# Fitting a nanobody to an acidic helix and an exposed strand

A site that mixes carboxylates, hydrophobic side chains and exposed backbone poses a chemical problem: a binder must replace the water it strips from polar groups while fitting closely against nonpolar ones. Here the target was a Mu-like prophage FluMu N-terminal domain-containing protein from Hyphomicrobiales, and the binder was a nanobody. All structures and binding changes came from a computational model that assessed predicted interfaces, and none was measured.

Target sequence: MAKTPKSTQAENEEAAPEMAGAPGEKVKVRGPEDGRWRGGVQFGPTEREIDLSEITAEAFAEIEADSYLEVRWVEPAPAPEPETPKAPEPQA

Starting nanobody: QVQLVESGGGSVQAGGSLRLSCAASGSRSGRYLMGWFRQAPGKEREGVAALSTISGSTYYADSVKGRFTVSLDNAKNTVYLQMNSLKPEDTALYYCAAASTFNVGRIFNIDYDYWGQGTQVTVSA

Folding the sequences together gives this model.
């Protein structure tokens, strides 16, 4: 059902748009050879990186909903974690 | 790496409801397309429902539209599949899956990167 109370309050000021994600949360988007505009961004056959904090949730939803675009979540590099290491390999 | 653990399966009479849970864990349990698939004995695995954890958008197979609802609890990193008006045809092993790359034109035909072990749903007449 419609949630009436909270969202109507937010419009007292200039409503800041909800961003698609936090700083550092990134996706790469690929589009067709001849380009395709969605969410205010143009996409071609080479992946284009988007930081989700720099695009509104609404704009990103347009990108994600387009069947001509491919979206790939970019996992941030982890901090150095213990992998299942063998002995450290000697330096050559 | 993401680990997915399903729960909530069981036996129910036709017309009943069940809610499946898929708890995601791992250092990178962030943004994925989360999908539910099912496989009955002797049949191919088929997509049931999916949810983007980036946008919140949901997708459903025609056979379950209006009866199943997929949702996300971001705080718990858990995706749910609410299954209402269950039919014997819904009997299957249900799997949760996650994909880091997707295209909405092929939402159930992409390569999902991570899979759970499955939870059995049995619907008796």
């Amino acid at each position: 059902m419609a949630k009436t109370p909270k969202s109507t309050q937010a419009e007292n000021e200039e409503a800041a748009p909800e961003m698609a994600g936090a700083p550092g949360e990134k996706v790469k988007v690929r589009g067709p050879e001849d380009g395709r505009w969605r969410g205010g961004v143009q996409f071609g056959p080479t992946e284009r990186e988007i930081d989700l904090s720099e695009i509104t949730a609404e704009a990103f939803a347009e990108i994600e909903a387009d069947s001509y675009l491919e979206v790939r979540w970019v996992e941030p590099a982890p901090a150095p974690e213990p992998e299942t290491p063998k002995a450290p390999e000697p330096q050559a | 790496q993401v680990q997915l653990v399903e729960s909530g399966g069981g036996s129910v009479q036709a017309g009943g409801s069940l809610r499946l849970s898929c708890a995601a864990s791992g250092s990178r349990s962030g943004r994925y397309l989360m999908g539910w698939f099912r496989q009955a004995p002797g049949k191919e695995r088929e997509g049931v429902a999916a949810l983007s954890t980036i946008s919140g958008s949901t997708y459903y197979a025609d056979s379950v539209k209006g009866r199943f609802t997929v949702s996300l609890d971001n705080a718990k990193n858990t995706v749910y599949l609410q299954m209402n008006s269950l039919k014997p045809e819904d009997t299957a092993l249900y799997y949760c899956a996650a994909a880091s790359t997707f295209n909405v034109g092929r939402i159930f035909n992409i390569d999902y990167d991570y899979w759970g072990q499955g939870t059995q749903v049995t619907v008796s007449a």

Numbering runs sequentially along each chain and follows no antibody scheme. The target presented a helix bearing Phe60, Glu64 and Ala65, a loop from Asp66 to Leu69, and a strand from Glu70 to Trp73. The nanobody's CDR2 met the helix, CDR3 followed the loop and strand, and CDR1 lay near Trp73. Each candidate was made from the running best and compared with it.

## S29T and N103S

In the binder, CDR1 Ser29 had no steady contact, while CDR3 Asn103 hydrogen-bonded to the backbone of target Ser67 and Leu69 and rested against Ser67. The candidate was predicted to bind better and became the running best.

Ser103 kept those hydrogen bonds and leaned on target Glu70, while Thr29 grazed target Pro76. A shorter polar side chain may have fitted the loop more easily, but neither mutation was tested alone.

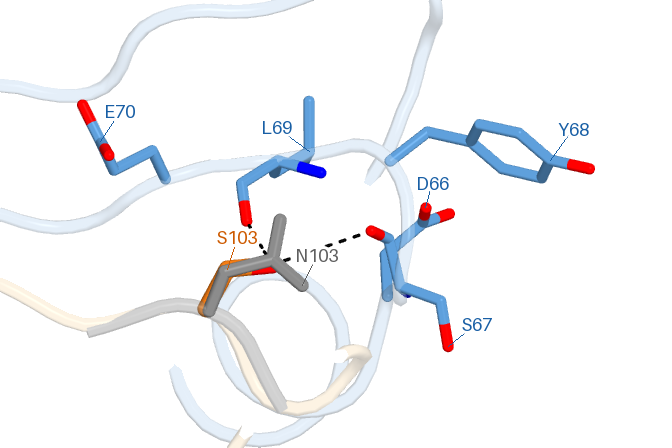
N103S beside target Ser67, Leu69 and Glu70, with the old side chain gray, the new one orange and the target's residues blue. Here and below, any dashes link polar atoms that lie close in one sampled model; some don't hold up in repeat predictions, and the text doesn't count them.

## I54T

Binder Ile54, in CDR2, lay against target Leu52 and Phe60. Threonine there was computed to be unfavorable, and isoleucine stayed.

Thr54 still touched Phe60 and hydrogen-bonded to target Trp73, but lost Leu52. The new bond probably did not repay the loss of hydrocarbon in a hydrophobic patch.

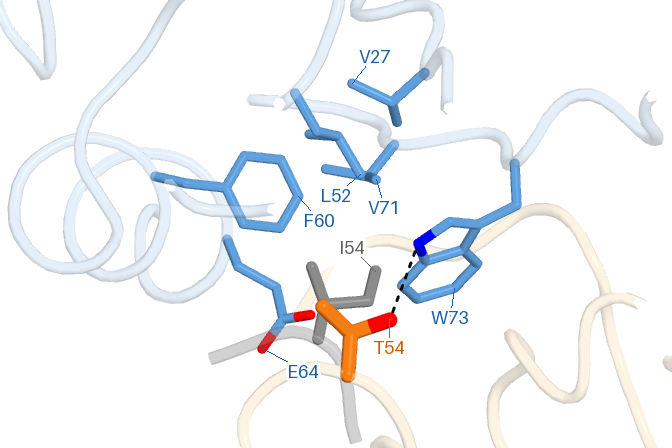
I54T among target Leu52, Phe60 and Trp73.

## S55Y, T101Q, V104N and G105L

Binder Ser55 hydrogen-bonded to target Glu64. In CDR3, Thr101 rested on target Glu70 and Arg72, Val104 sat on Ala65, and Gly105 brushed Ser67. Together the mutations were predicted to be severely damaging and were discarded.

The model could not place this candidate reliably. Larger side chains may have crowded the interface, though no single culprit could be identified.

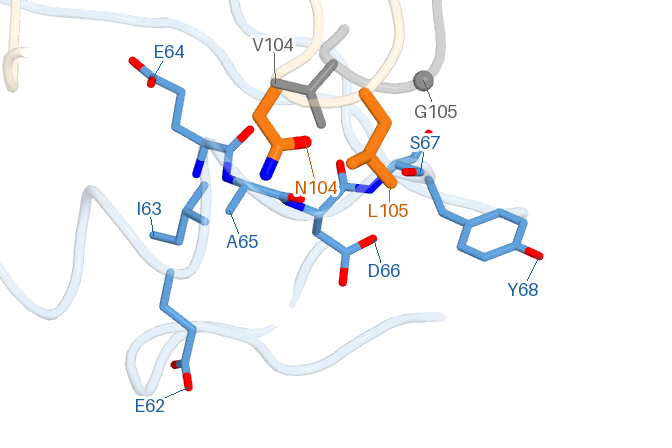
V104N and G105L overlaid on the earlier design's pose, near target Ala65, Asp66 and Ser67.

## S52K and S103Y

Binder Ser52 hydrogen-bonded to target Glu64, and binder Ser103 to the backbone of target Ser67 and Leu69. Predicted binding was far worse, so both serines remained.

No trustworthy pose emerged. Lysine might seem a natural partner for glutamate, but both replacements were much longer than serine and may not have fitted.

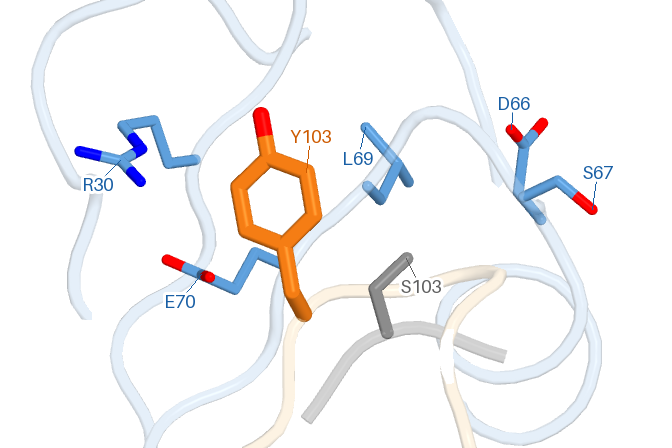
S103Y overlaid on the earlier design's pose, near target Ser67, Leu69 and Glu70.

## R31K, S100T, T101R and F102L

Binder Arg31 formed a salt bridge with target Glu25 and lay on Trp73. Binder Ser100 and Phe102 paired their backbones with target Trp73 and Val71, respectively, with Phe102 also contacting Glu64 and Val71. Between them, Thr101 touched target Glu70 and Arg72. The set was computed to be highly unfavorable and was dropped.

The backbone pairing survived, but Lys31 lacked the salt bridge and Leu102 lost its packing against Val71. Arg101 bridged to Glu70 while approaching target Arg30 and Arg72, so repulsion may have added to these losses.

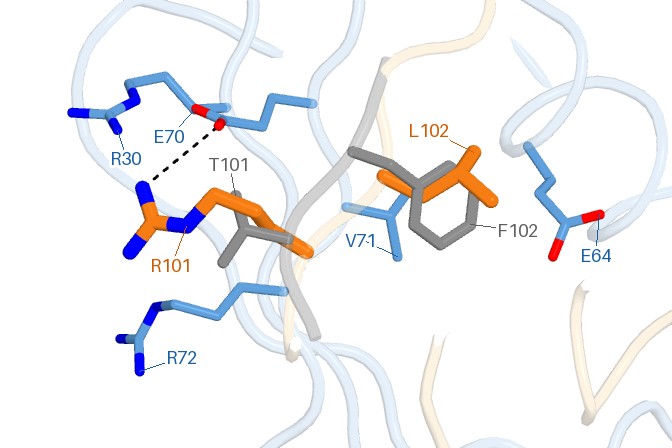
F102L and T101R near target Arg30, Glu70, Val71 and Arg72.

## Y59L and V104F

Binder Tyr59, in CDR2, hydrogen-bonded to target Glu64, and binder Val104 sat on target Ala65. This candidate was predicted to bind worse and was set aside.

Leu59 made no lasting contact. Phe104 moved onto Glu64, forming a backbone hydrogen bond, while binder Ser103 traded its bond to target Ser67 for one to Asp66. Either the missing hydroxyl or the rearranged loop could have been responsible.

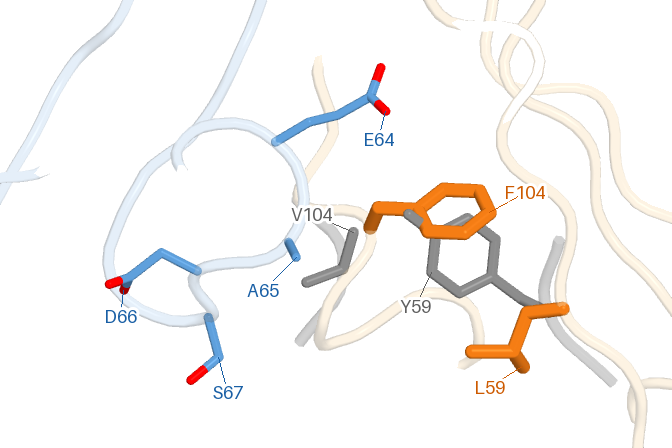
V104F and Y59L beside target Glu64, Ala65 and Asp66.

## Y59R and V104S

The same binder residues, Tyr59 on target Glu64 and Val104 on target Ala65, received polar replacements. The pair was computed to be unfavorable, leaving the running best unchanged.

Arg59 found no steady partner despite the nearby acid. Ser104 hydrogen-bonded to the backbone of target Ala65 and Ser67, and binder Ser57 bonded to Glu64. These gains apparently did not offset giving up the tyrosine and valine.

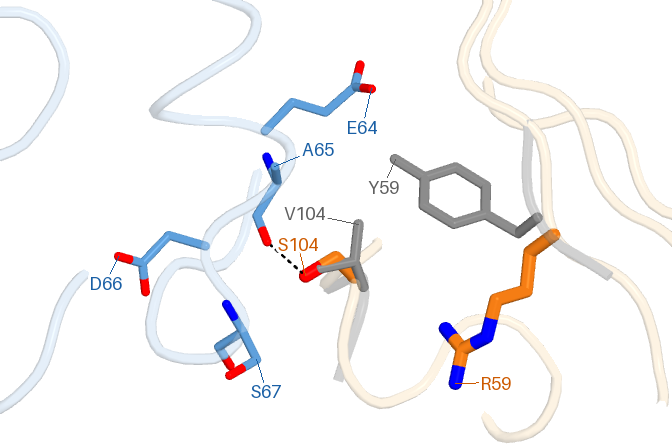
V104S and Y59R beside target Glu64, Ala65 and Ser67.

## G30F, Y59R, S100T and V104D

Binder Gly30 skimmed target Trp73, and Ser100 paired with that residue's backbone. Binder Tyr59 and Val104 again contacted target Glu64 and Ala65. The combination was predicted to be very damaging and was not kept.

Phe30 found no steady contact, Arg59 only grazed Ala65, and Thr100 preserved the pairing. Asp104 stayed on Ala65, placing negative charge near target Glu64 and Asp66. That may have been costly, as may the loss of binder Arg106's salt bridge to target Glu70.

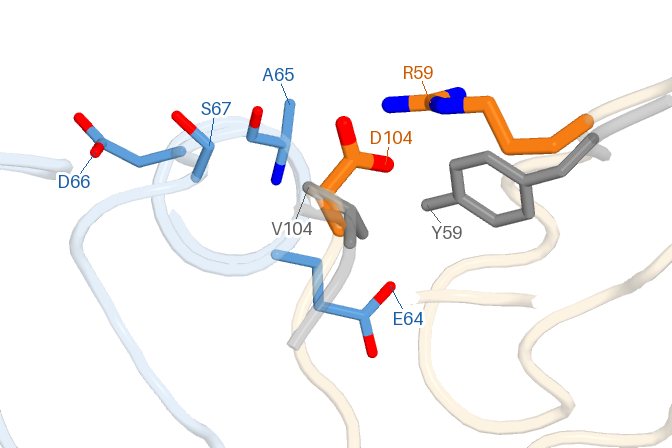
V104D and Y59R near target Glu64, Ala65 and Asp66.

## R31H

Binder Arg31 bridged to target Glu25 and lay against Trp73. With histidine, the nanobody was predicted to bind worse, so arginine was retained.

His31 only brushed Trp73. Shorter and mostly uncharged, it was probably unable to serve both the acid and the aromatic ring.

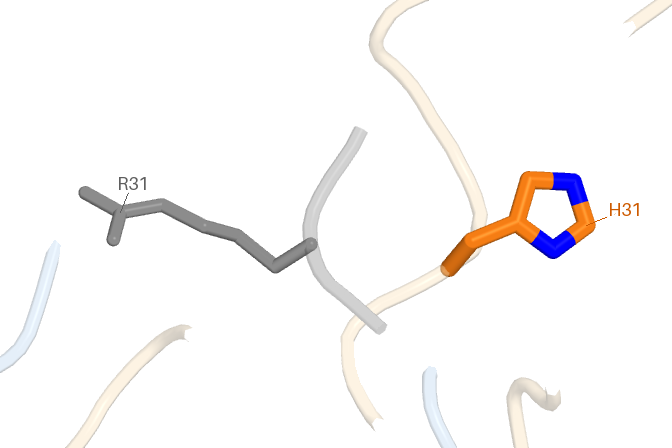
R31H with the old binder overlaid on the new pose and no target residue close enough to be drawn.

## F102I

Binder Phe102 contacted target Glu64 and Val71 and paired with Val71's backbone. This mutation was predicted to be advantageous, and the candidate became the running best.

Ile102 kept the pairing and the Glu64 contact, though it no longer packed against Val71. CDR1 also rearranged: Arg28 took over target Glu25 and Trp73 from Arg31, and Thr29 settled on Trp73. Isoleucine's β-branched shape favors extended backbone and may have suited the strand pairing, although the gain could also have come through CDR1.

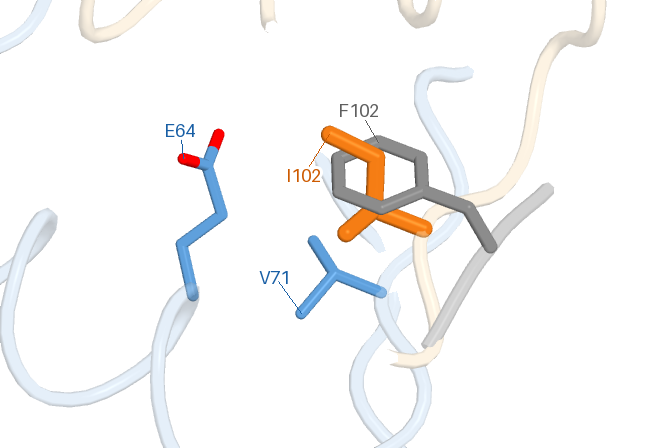
F102I beside target Glu64 and Val71.

## S27P and V104L

Binder Ser27, in CDR1, lightly touched target Glu75, while binder Val104 remained on target Ala65. The model computed the pair to be unfavorable, and neither mutation was carried forward.

Pro27 had no steady contact, and Leu104 shifted to target Glu64, as phenylalanine had. Binder Arg31 reclaimed target Glu25 and Trp73 from Arg28, and Thr29 left Trp73. Undoing the recent CDR1 arrangement may explain the setback.

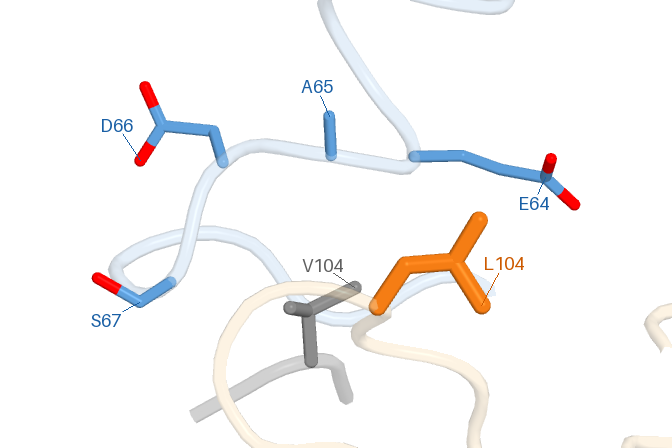
V104L near target Glu64 and Ala65.

## T29I and Y59F

Binder Thr29 now lay along target Trp73, Val74 and Glu75, hydrogen-bonding to Glu75. Binder Tyr59 only skimmed target Glu64. The candidate was predicted to bind far worse and was rejected.

Its placement was too uncertain to read contacts from. Both mutations removed a hydroxyl, and Thr29's was the more clearly engaged, but their effects could not be separated.

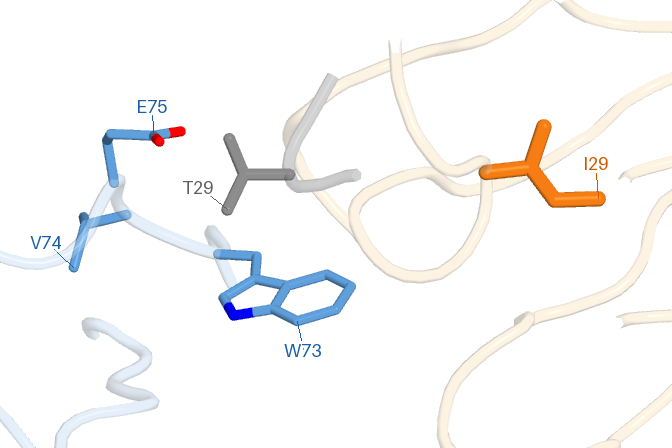
T29I overlaid on the earlier design's pose, near target Trp73, Val74 and Glu75.

## S57R, V104P, G105D and I110V

Binder Ser57 and Gly105 grazed target Glu64 and Ser67, respectively. Binder Val104 sat on target Ala65, and Ile110 made no steady contact. The set was computed to be favorable, and all of it entered the running best.

Pro104 spread across target Ala65, Asp66 and Ser67, and Arg57 reached Ala65. Asp105 still only brushed Ser67, and Val110 remained without a partner. Proline may have stiffened CDR3 in a complementary shape, though no candidate isolated it.

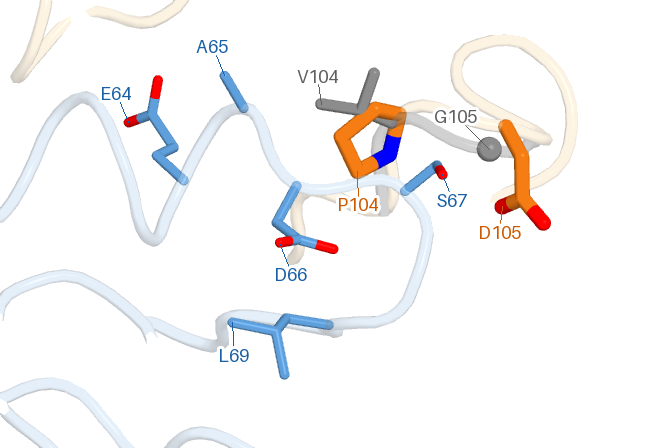
V104P and G105D beside target Ala65, Asp66 and Ser67.

## R57G

Binder Arg57 rested on target Ala65. Removing its side chain was predicted to be tolerated, with essentially no change, and the running best kept arginine.

Gly57 made no steady contact. The arginine therefore seemed to add little, suggesting that the preceding gain came from the CDR3 mutations.

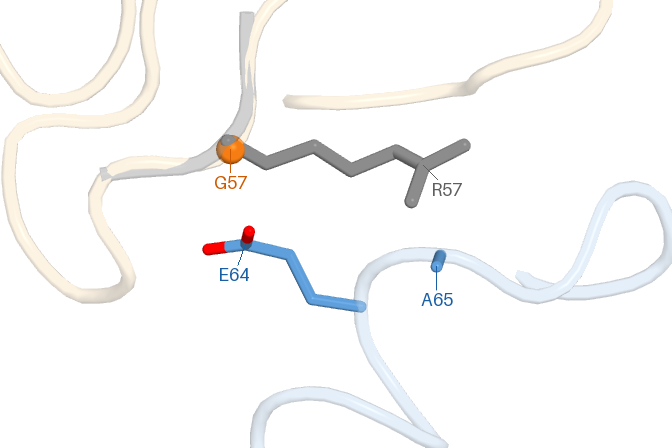
R57G near target Glu64 and Ala65.

## T29S and I102F

Binder Thr29 lay along target Trp73, Val74 and Glu75 and hydrogen-bonded to Glu75, while binder Ile102 touched target Glu64 and paired with Val71. Reverting both to their starting residues was predicted to be strongly damaging, so neither reversion was kept.

Ser29 held the hydrogen bond and Trp73 but lost its packing against Val74 and Glu75, suggesting a role for threonine's methyl group. Phe102 made the same contacts as isoleucine, so contacts did not explain any share it had in the loss.

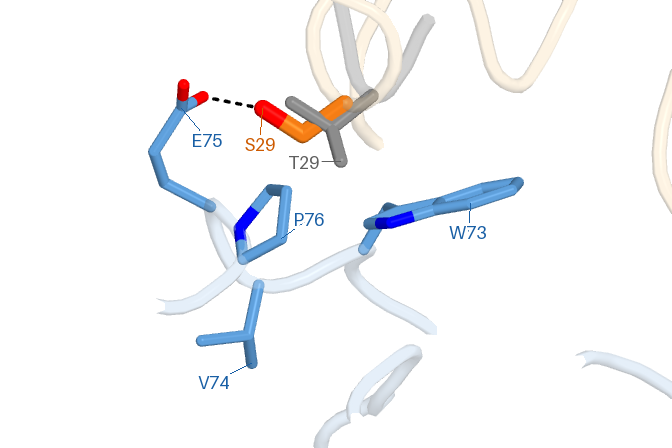
T29S beside target Trp73, Val74 and Glu75.

## S52H

Binder Ser52 hydrogen-bonded to target Glu64. Histidine was computed to be very unfavorable, and serine stayed.

This mutation alone left the model without a dependable pose. Together with the earlier lysine candidate, it suggested room for only a small side chain.

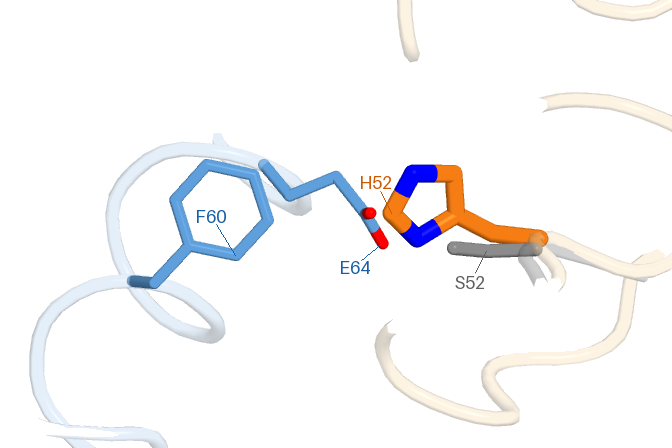
S52H overlaid on the earlier design's pose, near target Phe60 and Glu64.

## The final design and what this target wants

The overall best carried S29T, S57R, F102I, N103S, V104P, G105D and I110V. It was predicted to bind far better than the starting nanobody, with a confidently modelled interface.

Final nanobody: QVQLVESGGGSVQAGGSLRLSCAASGSRTGRYLMGWFRQAPGKEREGVAALSTISGRTYYADSVKGRFTVSLDNAKNTVYLQMNSLKPEDTALYYCAAASTISPDRIFNVDYDYWGQGTQVTVSA

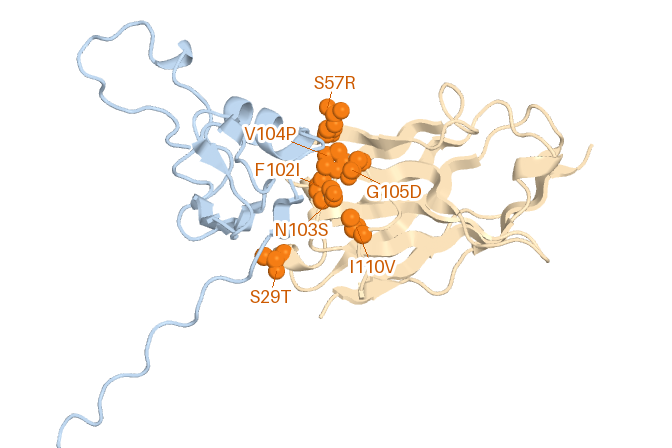
The final complex, with the target pale blue, the binder pale orange and side chains that differ from the start shown as orange spheres.

The predictions favored a CDR3 that paired with the target strand through the backbones of binder Ser100 and Ile102, with Thr101 and Arg106 meeting target Glu70. Isoleucine was preferred to phenylalanine at binder position 102. Small Ser103 and compact Pro104 suited the target loop, though both were supported only in combinations.

At the helix, the modelled interface relied on hydroxyls from binder Tyr32, Ser52 and Ser55 around target Glu64, and on hydrophobic Ile54 against target Phe60. In CDR1, it favored an arginine spanning target Glu25 and Trp73, finally Arg28, with Thr29 offering both packing and a hydrogen bond to target Glu75.

The clearest things to avoid were bulk at binder position 52, a smaller polar residue at 54, and histidine at 31 while that arginine held the salt bridge. Mixed candidates also cautioned against replacing Tyr59 or enlarging positions 101, 103 and 104. Although the site was acidic, the predictions favored close fit and well-placed hydroxyls over added positive charge.